Researcher: The target is a mannose-6-phosphate isomerase-like protein of the cupin superfamily, from Bacillaceae.

Target sequence: MNYIPNMYPQQHLYYANAPMYNYERQPVYWTPENAGHVNSNAAFPSFRGDDRIALRDYGPNPFTVNINEASKQNNNYRTALWTGPHLQVTLMSLKVGEDIGLEMHPNVDQFLRIEQGQGTVQMGKSRDRLNFVRNVGDDSAIMVPAGTWHNVTNTGNIPLKLYSIYAPPNHPFGTVHVTKAAAMAAERDYGYNNENTVVFDRSPNQWNSMRNY

Starting minibinder: SKNEDLMEVLIRAVRKYARWVRKGQVSAAFAREKIRRAIQFGKRQDEDDEPIDYDALLEELASAPDEDIADALERILRRLIAHYRAMRRRARQ

The two are predicted to dock like this:
């Protein structure tokens, strides 16, 4: 695991808010003559040693971050980074061949930006007519209007790193889904209420016709 | 079917905002507006011969006091689920 959570969240939050990837912290790499001996990675990993981003929800506080680095650092399927009353930023990582899953949000616009990798975006007016298809890679932006069926699939050979902005928010404050399975489970009501519990028939391997409980 | 897909989308949205209101994660005003938009979308898109009464849902949403919005959303959710189940039963013959 390349990410180590902060043991002292409140104290780390203060650091994370103040010093995250200040442009002045971009390293000037030393040459061997200037370093004189010291491992050049030691001089430059001061960014890395100091600059690890504690990936958690910082909203709605004022906040800055190198979103490319945060996206690349994130290995969870979804990590909420900033949740306010009007928009929400999440980081996502998709395994090779994994997709976000075909969905439509009737009440939110969504922006996604690819920070690393290759993917395919499908969009359309209905589940059966995804006629807007585009390949996307580094720096690609994807605009999904409310009411649009959409999916994003990792069609490359490395993890697809991206961030998403929902307007308004789409997930609870501080959401972390380590895996796609966890995210799918979170979309369902885990608490049983005989009138409020529905299992949607979306899988050919699911016999949902037997769900007249 | 497309109408079943529509009901699934609305059910997911209403359930999400009901949970968020219950947990204090969004205000009643915010949830009311977002679910109003979702129901109005459903009203525009629904092509079922026997659609749910969207105007009744909108009235229930609009008339609920802020203190009761989570309860109102849960009542709306129950109506959507009941309608969805009825649609599924009709499709089976």
């Amino acid at each position: 695991m390349n990410y180590i959570p902060n043991m002292y969240p409140q104290q780390h939050l203060y650091y994370a808010n103040a010093p995250m990837y200040n442009y002045e912290r971009q390293p000037v790499y030393w040459t061997p003559e200037n370093a004189g001996h010291v491992n050049s990675n030691a001089a430059f990993p001061s960014f890395r040693g100091d600059d690890r981003i504690a990936l958690r929800d910082y909203g709605p506080n004022p906040f800055t971050v190198n979103i490319n680095e945060a996206s690349k650092q994130n290995n969870n399927y979804r990590t909420a980074l900033w949740t306010g009353p009007h928009l929400q930023v999440t980081l996502m990582s998709l395994k090779v061949g994994e997709d976000i899953g075909l969905e439509m949000h009737p009440n939110v616009d969504q922006f996604l930006r690819i920070e690393q990798g290759q993917g395919t975006v499908q969009m359309g007016k209905s589940r059966d007519r995804l006629n807007f298809v585009r390949n996307v890679g580094d720096d690609s932006a994807i605009m999904v209007p409310a009411g649009t069926w959409h999916n994003v699939t990792n069609t490359g050979n490395i993890p697809l790193k991206l961030y998403s902005i929902y307007a308004p928010p789409n997930h609870p404050f501080g959401t972390v889904h380590v895996t796609k399975a966890a995210a799918m489970a979170a979309e369902r009501d885990y608490g049983y209420n005989n009138e409020n519990t529905v299992v949607f028939d979306r899988s050919p391997n699911q016999w949902n016709s037997m769900r007249n409980y | 079917s497309k109408n079943e897909d529509l009901m699934e989308v609305l059910i997911r949205a209403v359930r999400k905002y009901a949970r968020w209101v219950r947990k204090g994660q969004v205000s009643a005003a915010f949830a009311r507006e977002k679910i109003r938009r979702a129901i109005q979308f459903g009203k525009r898109q629904d092509e079922d011969d026997e659609p749910i009464d969207y105007d009744a849902l909108l009235e229930e949403l609009a008339s609920a006091p802020d203190e009761d919005i989570a309860d109102a959303l849960e009542r709306i959710l129950r109506r959507l689920i009941a309608h969805y189940r009825a649609m599924r039963r009709r499709a089976r013959q």

Modeller: All the structures and binding effects discussed here are computed predictions, not measurements.

Researcher: The first round is Glu8Lys, in binder helix 1. The starting design has no reliable placement on the target, so Glu8 has no assignable partner. Better binder, worse binder, or equivalent?

Modeller: A worse binder, by prediction. The variant has no reliable placement either, so contacts cannot explain the loss. The starting design remains the running best.

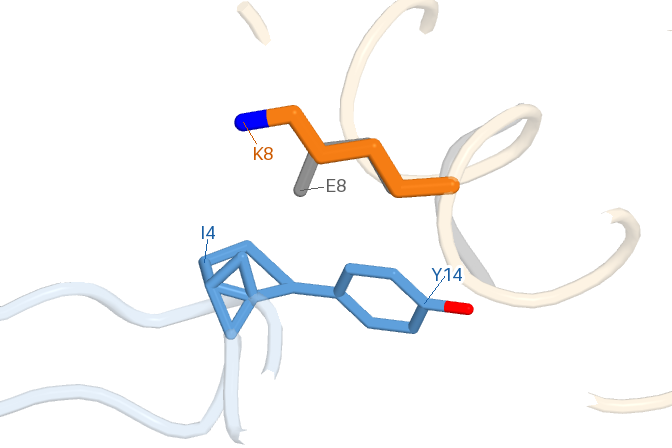
Glu8Lys with the old binder laid onto the new pose, showing the old side chain in gray, the new one in orange, and target Ile4 and Tyr14 in blue. Here and below, any dashes link polar atoms that lie close in one sampled model; the text counts only contacts that most of the models share.

Researcher: Gln25Leu changes the binder loop after helix 1, again with no contacts to go on. Might it be expected to bind more poorly?

Modeller: No; predicted binding is similar. The pose stays uncertain, and the substitution is not kept.

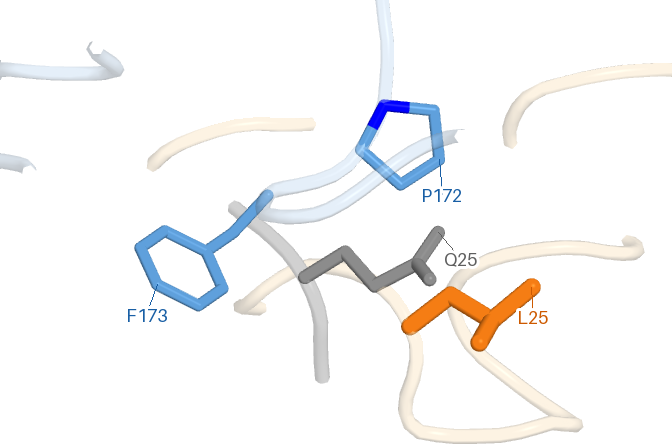
Gln25Leu, with target Pro172 and Phe173.

Researcher: Lys34, in binder helix 2, also has no defined partner. With Lys34Gln, is binding tightened or loosened?

Modeller: Greatly tightened, by the look of the prediction. The binder now has a credible pose, with its Gln34 hydrogen-bonded to target Asn107. A neutral amide can both donate and accept hydrogen bonds, so it probably suits that asparagine better than a long, charged lysine. This becomes the running best.

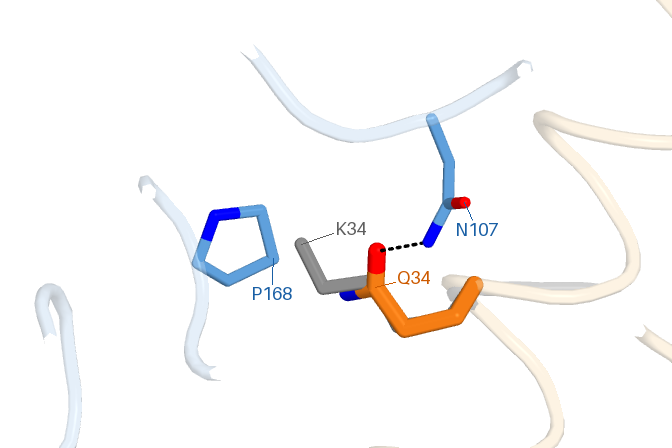
Lys34Gln with the old binder laid onto the new pose, showing target Asn107 and Pro168.

Researcher: Tyr17, in binder helix 1, also hydrogen-bonds to target Asn107. How does Tyr17Gln compare: better, worse, or equivalent?

Modeller: Worse in predicted binding, so tyrosine stays. Binder Gln17 makes no lasting contact with the target. Glutamine can form hydrogen bonds, but may lack the reach and rigidity of the aromatic ring.

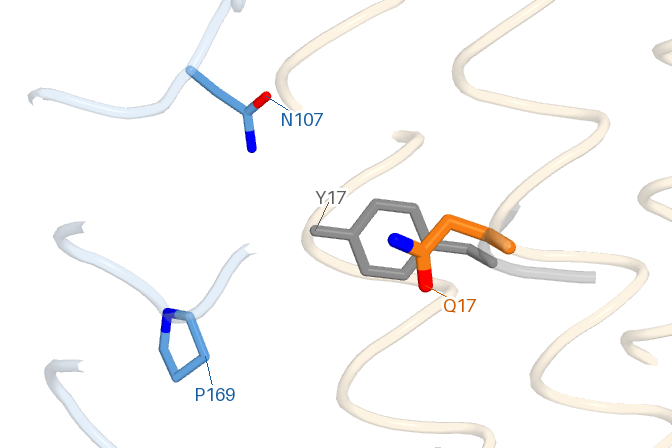
Tyr17Gln, with target Asn107 and Pro169.

Researcher: Lys2, at the start of binder helix 1, only grazes target Ser126. Might Lys2Pro weaken binding?

Modeller: No; binding is expected to be similar. The proline has no persistent target contact, the pose shifts, and binder Arg78 comes to rest against target Glu195. The lysine probably contributes little, and a helix's first turn often tolerates proline. The running best is unchanged.

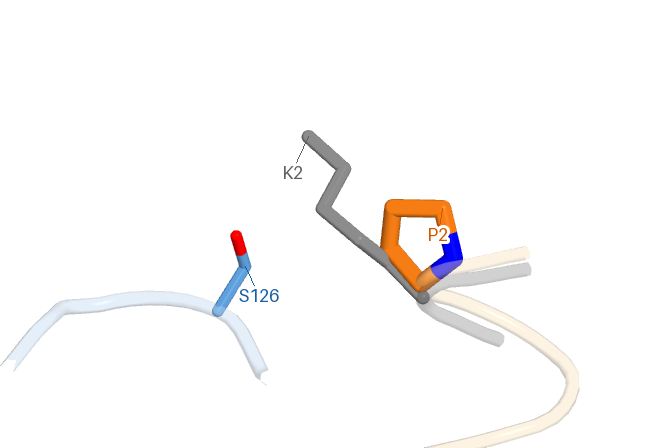
Lys2Pro, with target Ser126.

Researcher: Ser63, in binder helix 3, has no regular target partner. Does Ser63Ala tighten or loosen binding?

Modeller: Seemingly neither, as modelled. Alanine also stays off the interface, which likely explains the indifference. It is not carried forward.

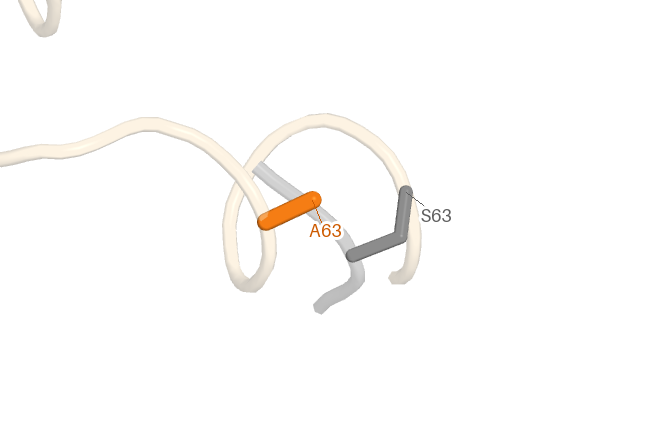
Ser63Ala, with no target residue close enough to draw.

Researcher: Ala56, in the same binder helix, is also out of steady contact. Is Ala56Gly better, worse, or equivalent?

Modeller: Equivalent, by prediction. Glycine does not engage the target, but the pose moves: binder Arg12 gains a salt bridge with target Glu187, while binder Asp5 loses one with target Arg202. These may offset each other, or neither may matter much. Alanine stays.

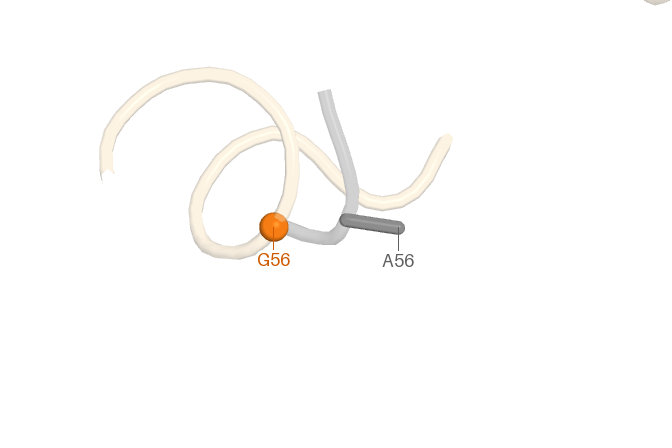
Ala56Gly, with no target residue near enough to show.

Researcher: Glu50 lies in the binder loop before helix 3, without a stable target contact. Might Glu50Asp bind more poorly?

Modeller: No; computed binding is about the same. Aspartate keeps the charge and likewise finds no partner, so shortening the side chain apparently matters little. The running best stands.

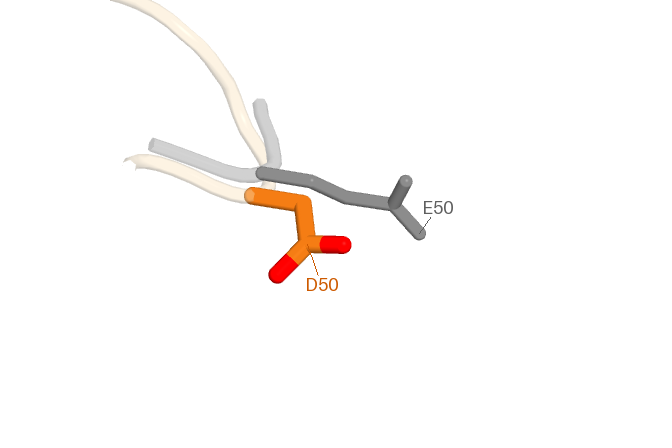
Glu50Asp, with no target residue within drawing range.

Researcher: Gln34Leu replaces the binder amide that hydrogen-bonds to target Asn107. Is binding tightened or loosened?

Modeller: Loosened, according to the prediction. Leucine makes a backbone hydrogen bond to target Asn107 and lies against target Asn107 and Pro168, while binder Ala38 also meets that asparagine. The added packing apparently cannot replace a polar side chain facing a polar partner. Glutamine is retained.

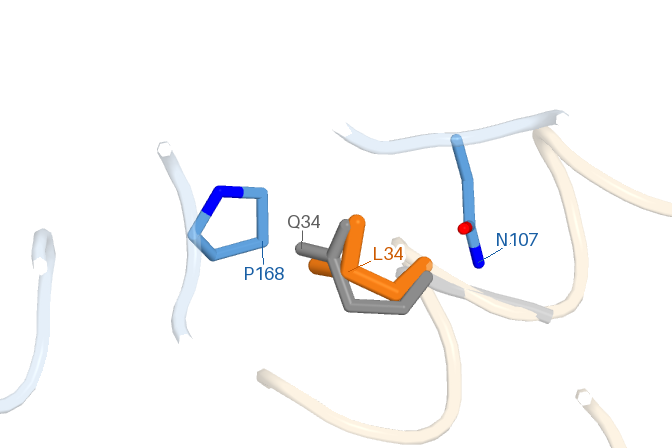
Gln34Leu, with target Asn107 and Pro168.

Researcher: Pro65, in the binder loop after helix 3, has no consistent contact with the target. Evaluate Pro65Ser: better, worse, or equivalent?

Modeller: Equivalent in the model, and not kept. Serine gains no partner. The pose shifts and the bridge from binder Asp5 to target Arg202 disappears again, suggesting that this pairing is dispensable.

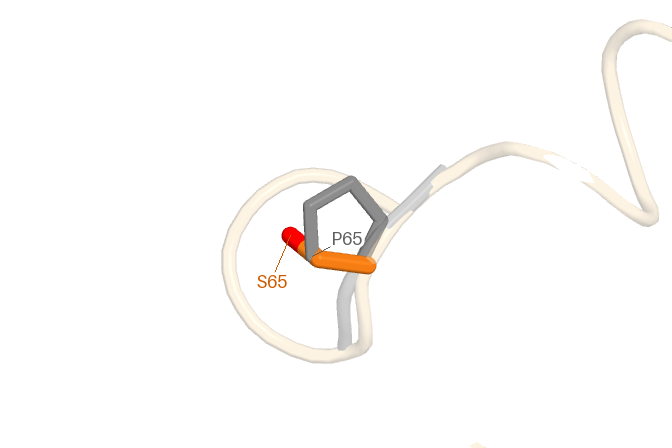
Pro65Ser, with no target residue close enough to appear.

Researcher: Back to binder Gln34 and its hydrogen bond with target Asn107. Might Gln34Ala be expected to bind more poorly?

Modeller: Yes, far poorer binding is expected. Alanine only brushes target Asn107, and the pose changes. It offers neither glutamine's amide nor leucine's packing, which may explain why it costs more than leucine does. The running best keeps Gln34.

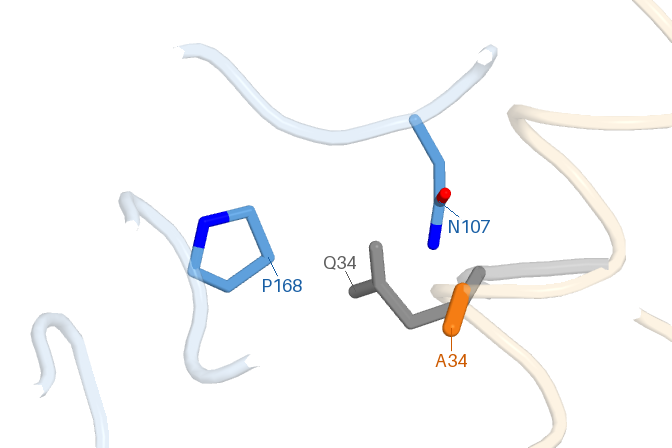
Gln34Ala, with target Asn107 and Pro168.

Researcher: Tyr84, in binder helix 4, rests against target Val198 and Phe200. With Tyr84Gln, is binding tightened or loosened?

Modeller: Loosened, as computed. Glutamine holds no steady target contact, and the binder repositions. Its Glu8 and Ile11 come away from target Phe200, and its Asp5 from target Arg202. New packing of binder Trp20 against target Pro169, and binder Gln34 against target Pro168, does not compensate. The aromatic ring probably anchors this hydrophobic patch, and tyrosine stays.

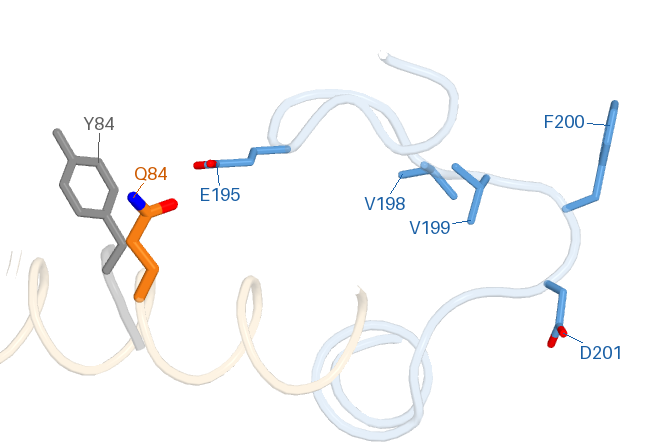
Tyr84Gln, with target Glu195, Val198, Val199, Phe200 and Asp201.

Researcher: In the running best, loop residue Gln25 leans on target Pro172. Is Gln25Ile a better binder, a worse one, or equivalent?

Modeller: A worse one, by prediction. Isoleucine still meets target Pro172 and adds target Tyr21, with a shifted pose. Those contacts do not explain the loss, though branching close to the backbone may suit the loop poorly. The substitution is dropped.

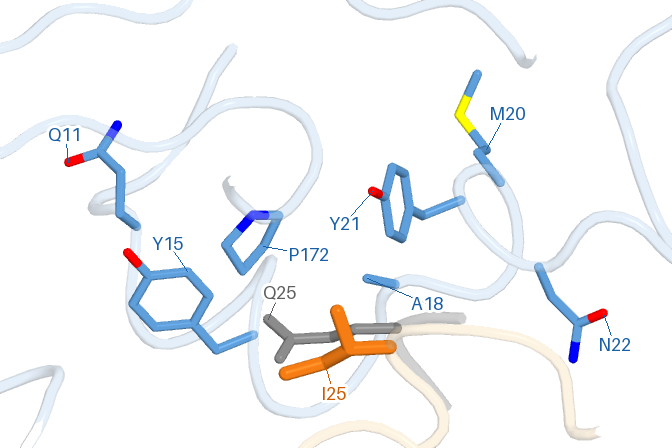
Gln25Ile, with target Gln11, Tyr15, Ala18, Met20, Tyr21, Asn22 and Pro172.

Researcher: Ala13, in binder helix 1, makes no sustained target contact. Might Ala13Leu bind more poorly?

Modeller: No; it is predicted to bind far better. Leucine reaches target Pro106. The pose adjusts, with binder Lys16 losing its hydrogen bond to target Asn170, and binder Trp20 leaving target Asn170 and His171. The larger nonpolar side chain plausibly fills space beside the proline ring that alanine leaves empty, outweighing those losses. This is the new running best.

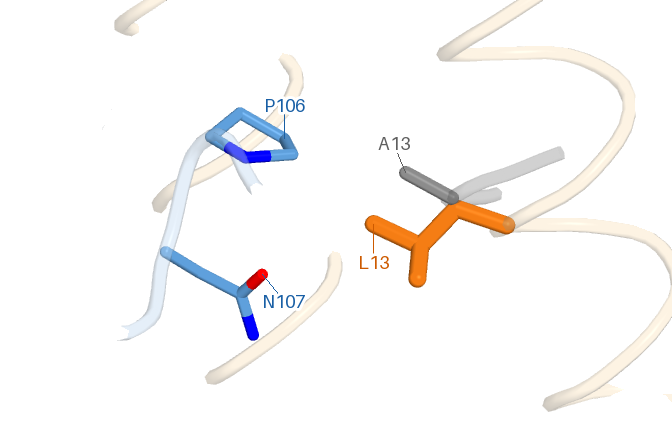
Ala13Leu, with target Pro106 and Asn107.

Researcher: On this background, binder Gln25 still touches target Pro172. Does Gln25Leu tighten or loosen binding here?

Modeller: Neither, the prediction suggests. Leucine keeps the contact with target Pro172, so extra hydrophobicity seems to add nothing. Its tolerance hints that isoleucine's problem is shape, although the backgrounds differ. Glutamine stays.

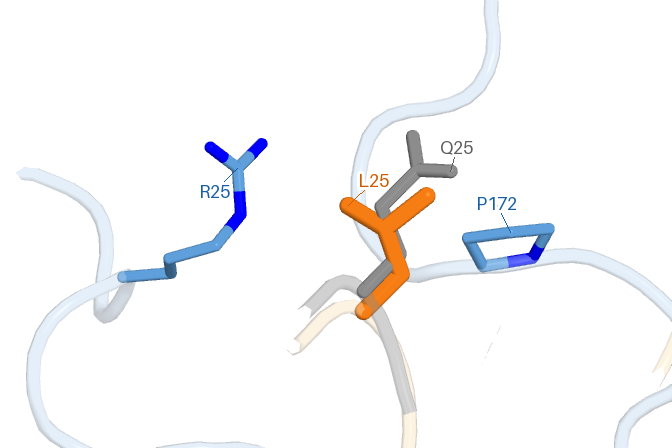
Gln25Leu, with target Arg25 and Pro172.

Researcher: Which design is best overall?

Modeller: The one carrying Lys34Gln and Ala13Leu. It is predicted to bind far better than the start, with a confidently modelled interface.

Final sequence: SKNEDLMEVLIRLVRKYARWVRKGQVSAAFAREQIRRAIQFGKRQDEDDEPIDYDALLEELASAPDEDIADALERILRRLIAHYRAMRRRARQ

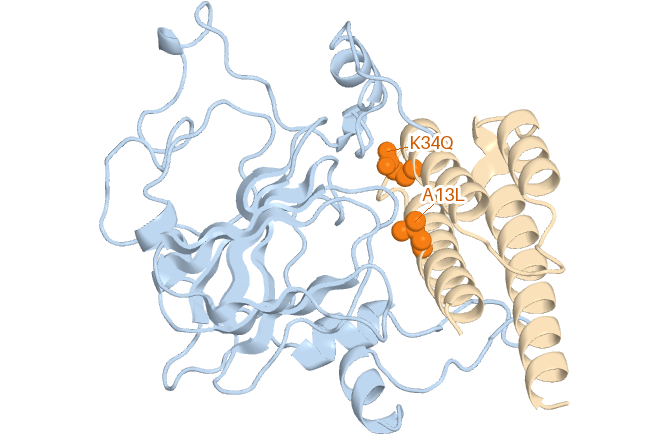
The whole final complex, with the target pale blue, the binder pale orange, and the changed binder side chains Leu13 and Gln34 as orange spheres.

Researcher: What does this target want from a binder?

Modeller: The predictions favor helices that lay matching side chains against a site made mostly of target loops. Target Asn107 favors a neutral hydrogen-bonding partner, glutamine at binder position 34. Beside it, target Pro106 favors nonpolar bulk, supplied by binder Leu13. Target Val198 and Phe200 favor the aromatic ring of binder Tyr84. Tyrosine is also preferred to glutamine at binder position 17, although its hydrogen bond is not among the final contacts.

Other modelled contacts surround these, their individual worth untested. Binder Val9, Ala38 and Phe41 gather around target Pro106, binder Phe30 covers target Pro168 and Pro169, and binder Trp20 meets target Pro172. Binder Ile11 and Ile81 touch target Phe200 and Val198, respectively. Salt bridges join binder Asp5 and Glu8 to target Arg127, and binder Arg15, Lys16 and Arg88 to target Asp189, Glu187 and Asp201, in that order.

On the binder, the predictions argue against lysine, leucine or alanine at 34, glutamine at 17 or 84, isoleucine at 25 and, on the starting background, lysine at 8. The substitutions at 2, 50, 56, 63 and 65 make little difference. What they favor is a hydrogen-bonding amide facing the target's asparagine and nonpolar packing on the proline next to it, with the aromatic contact on the hydrophobic patch preserved.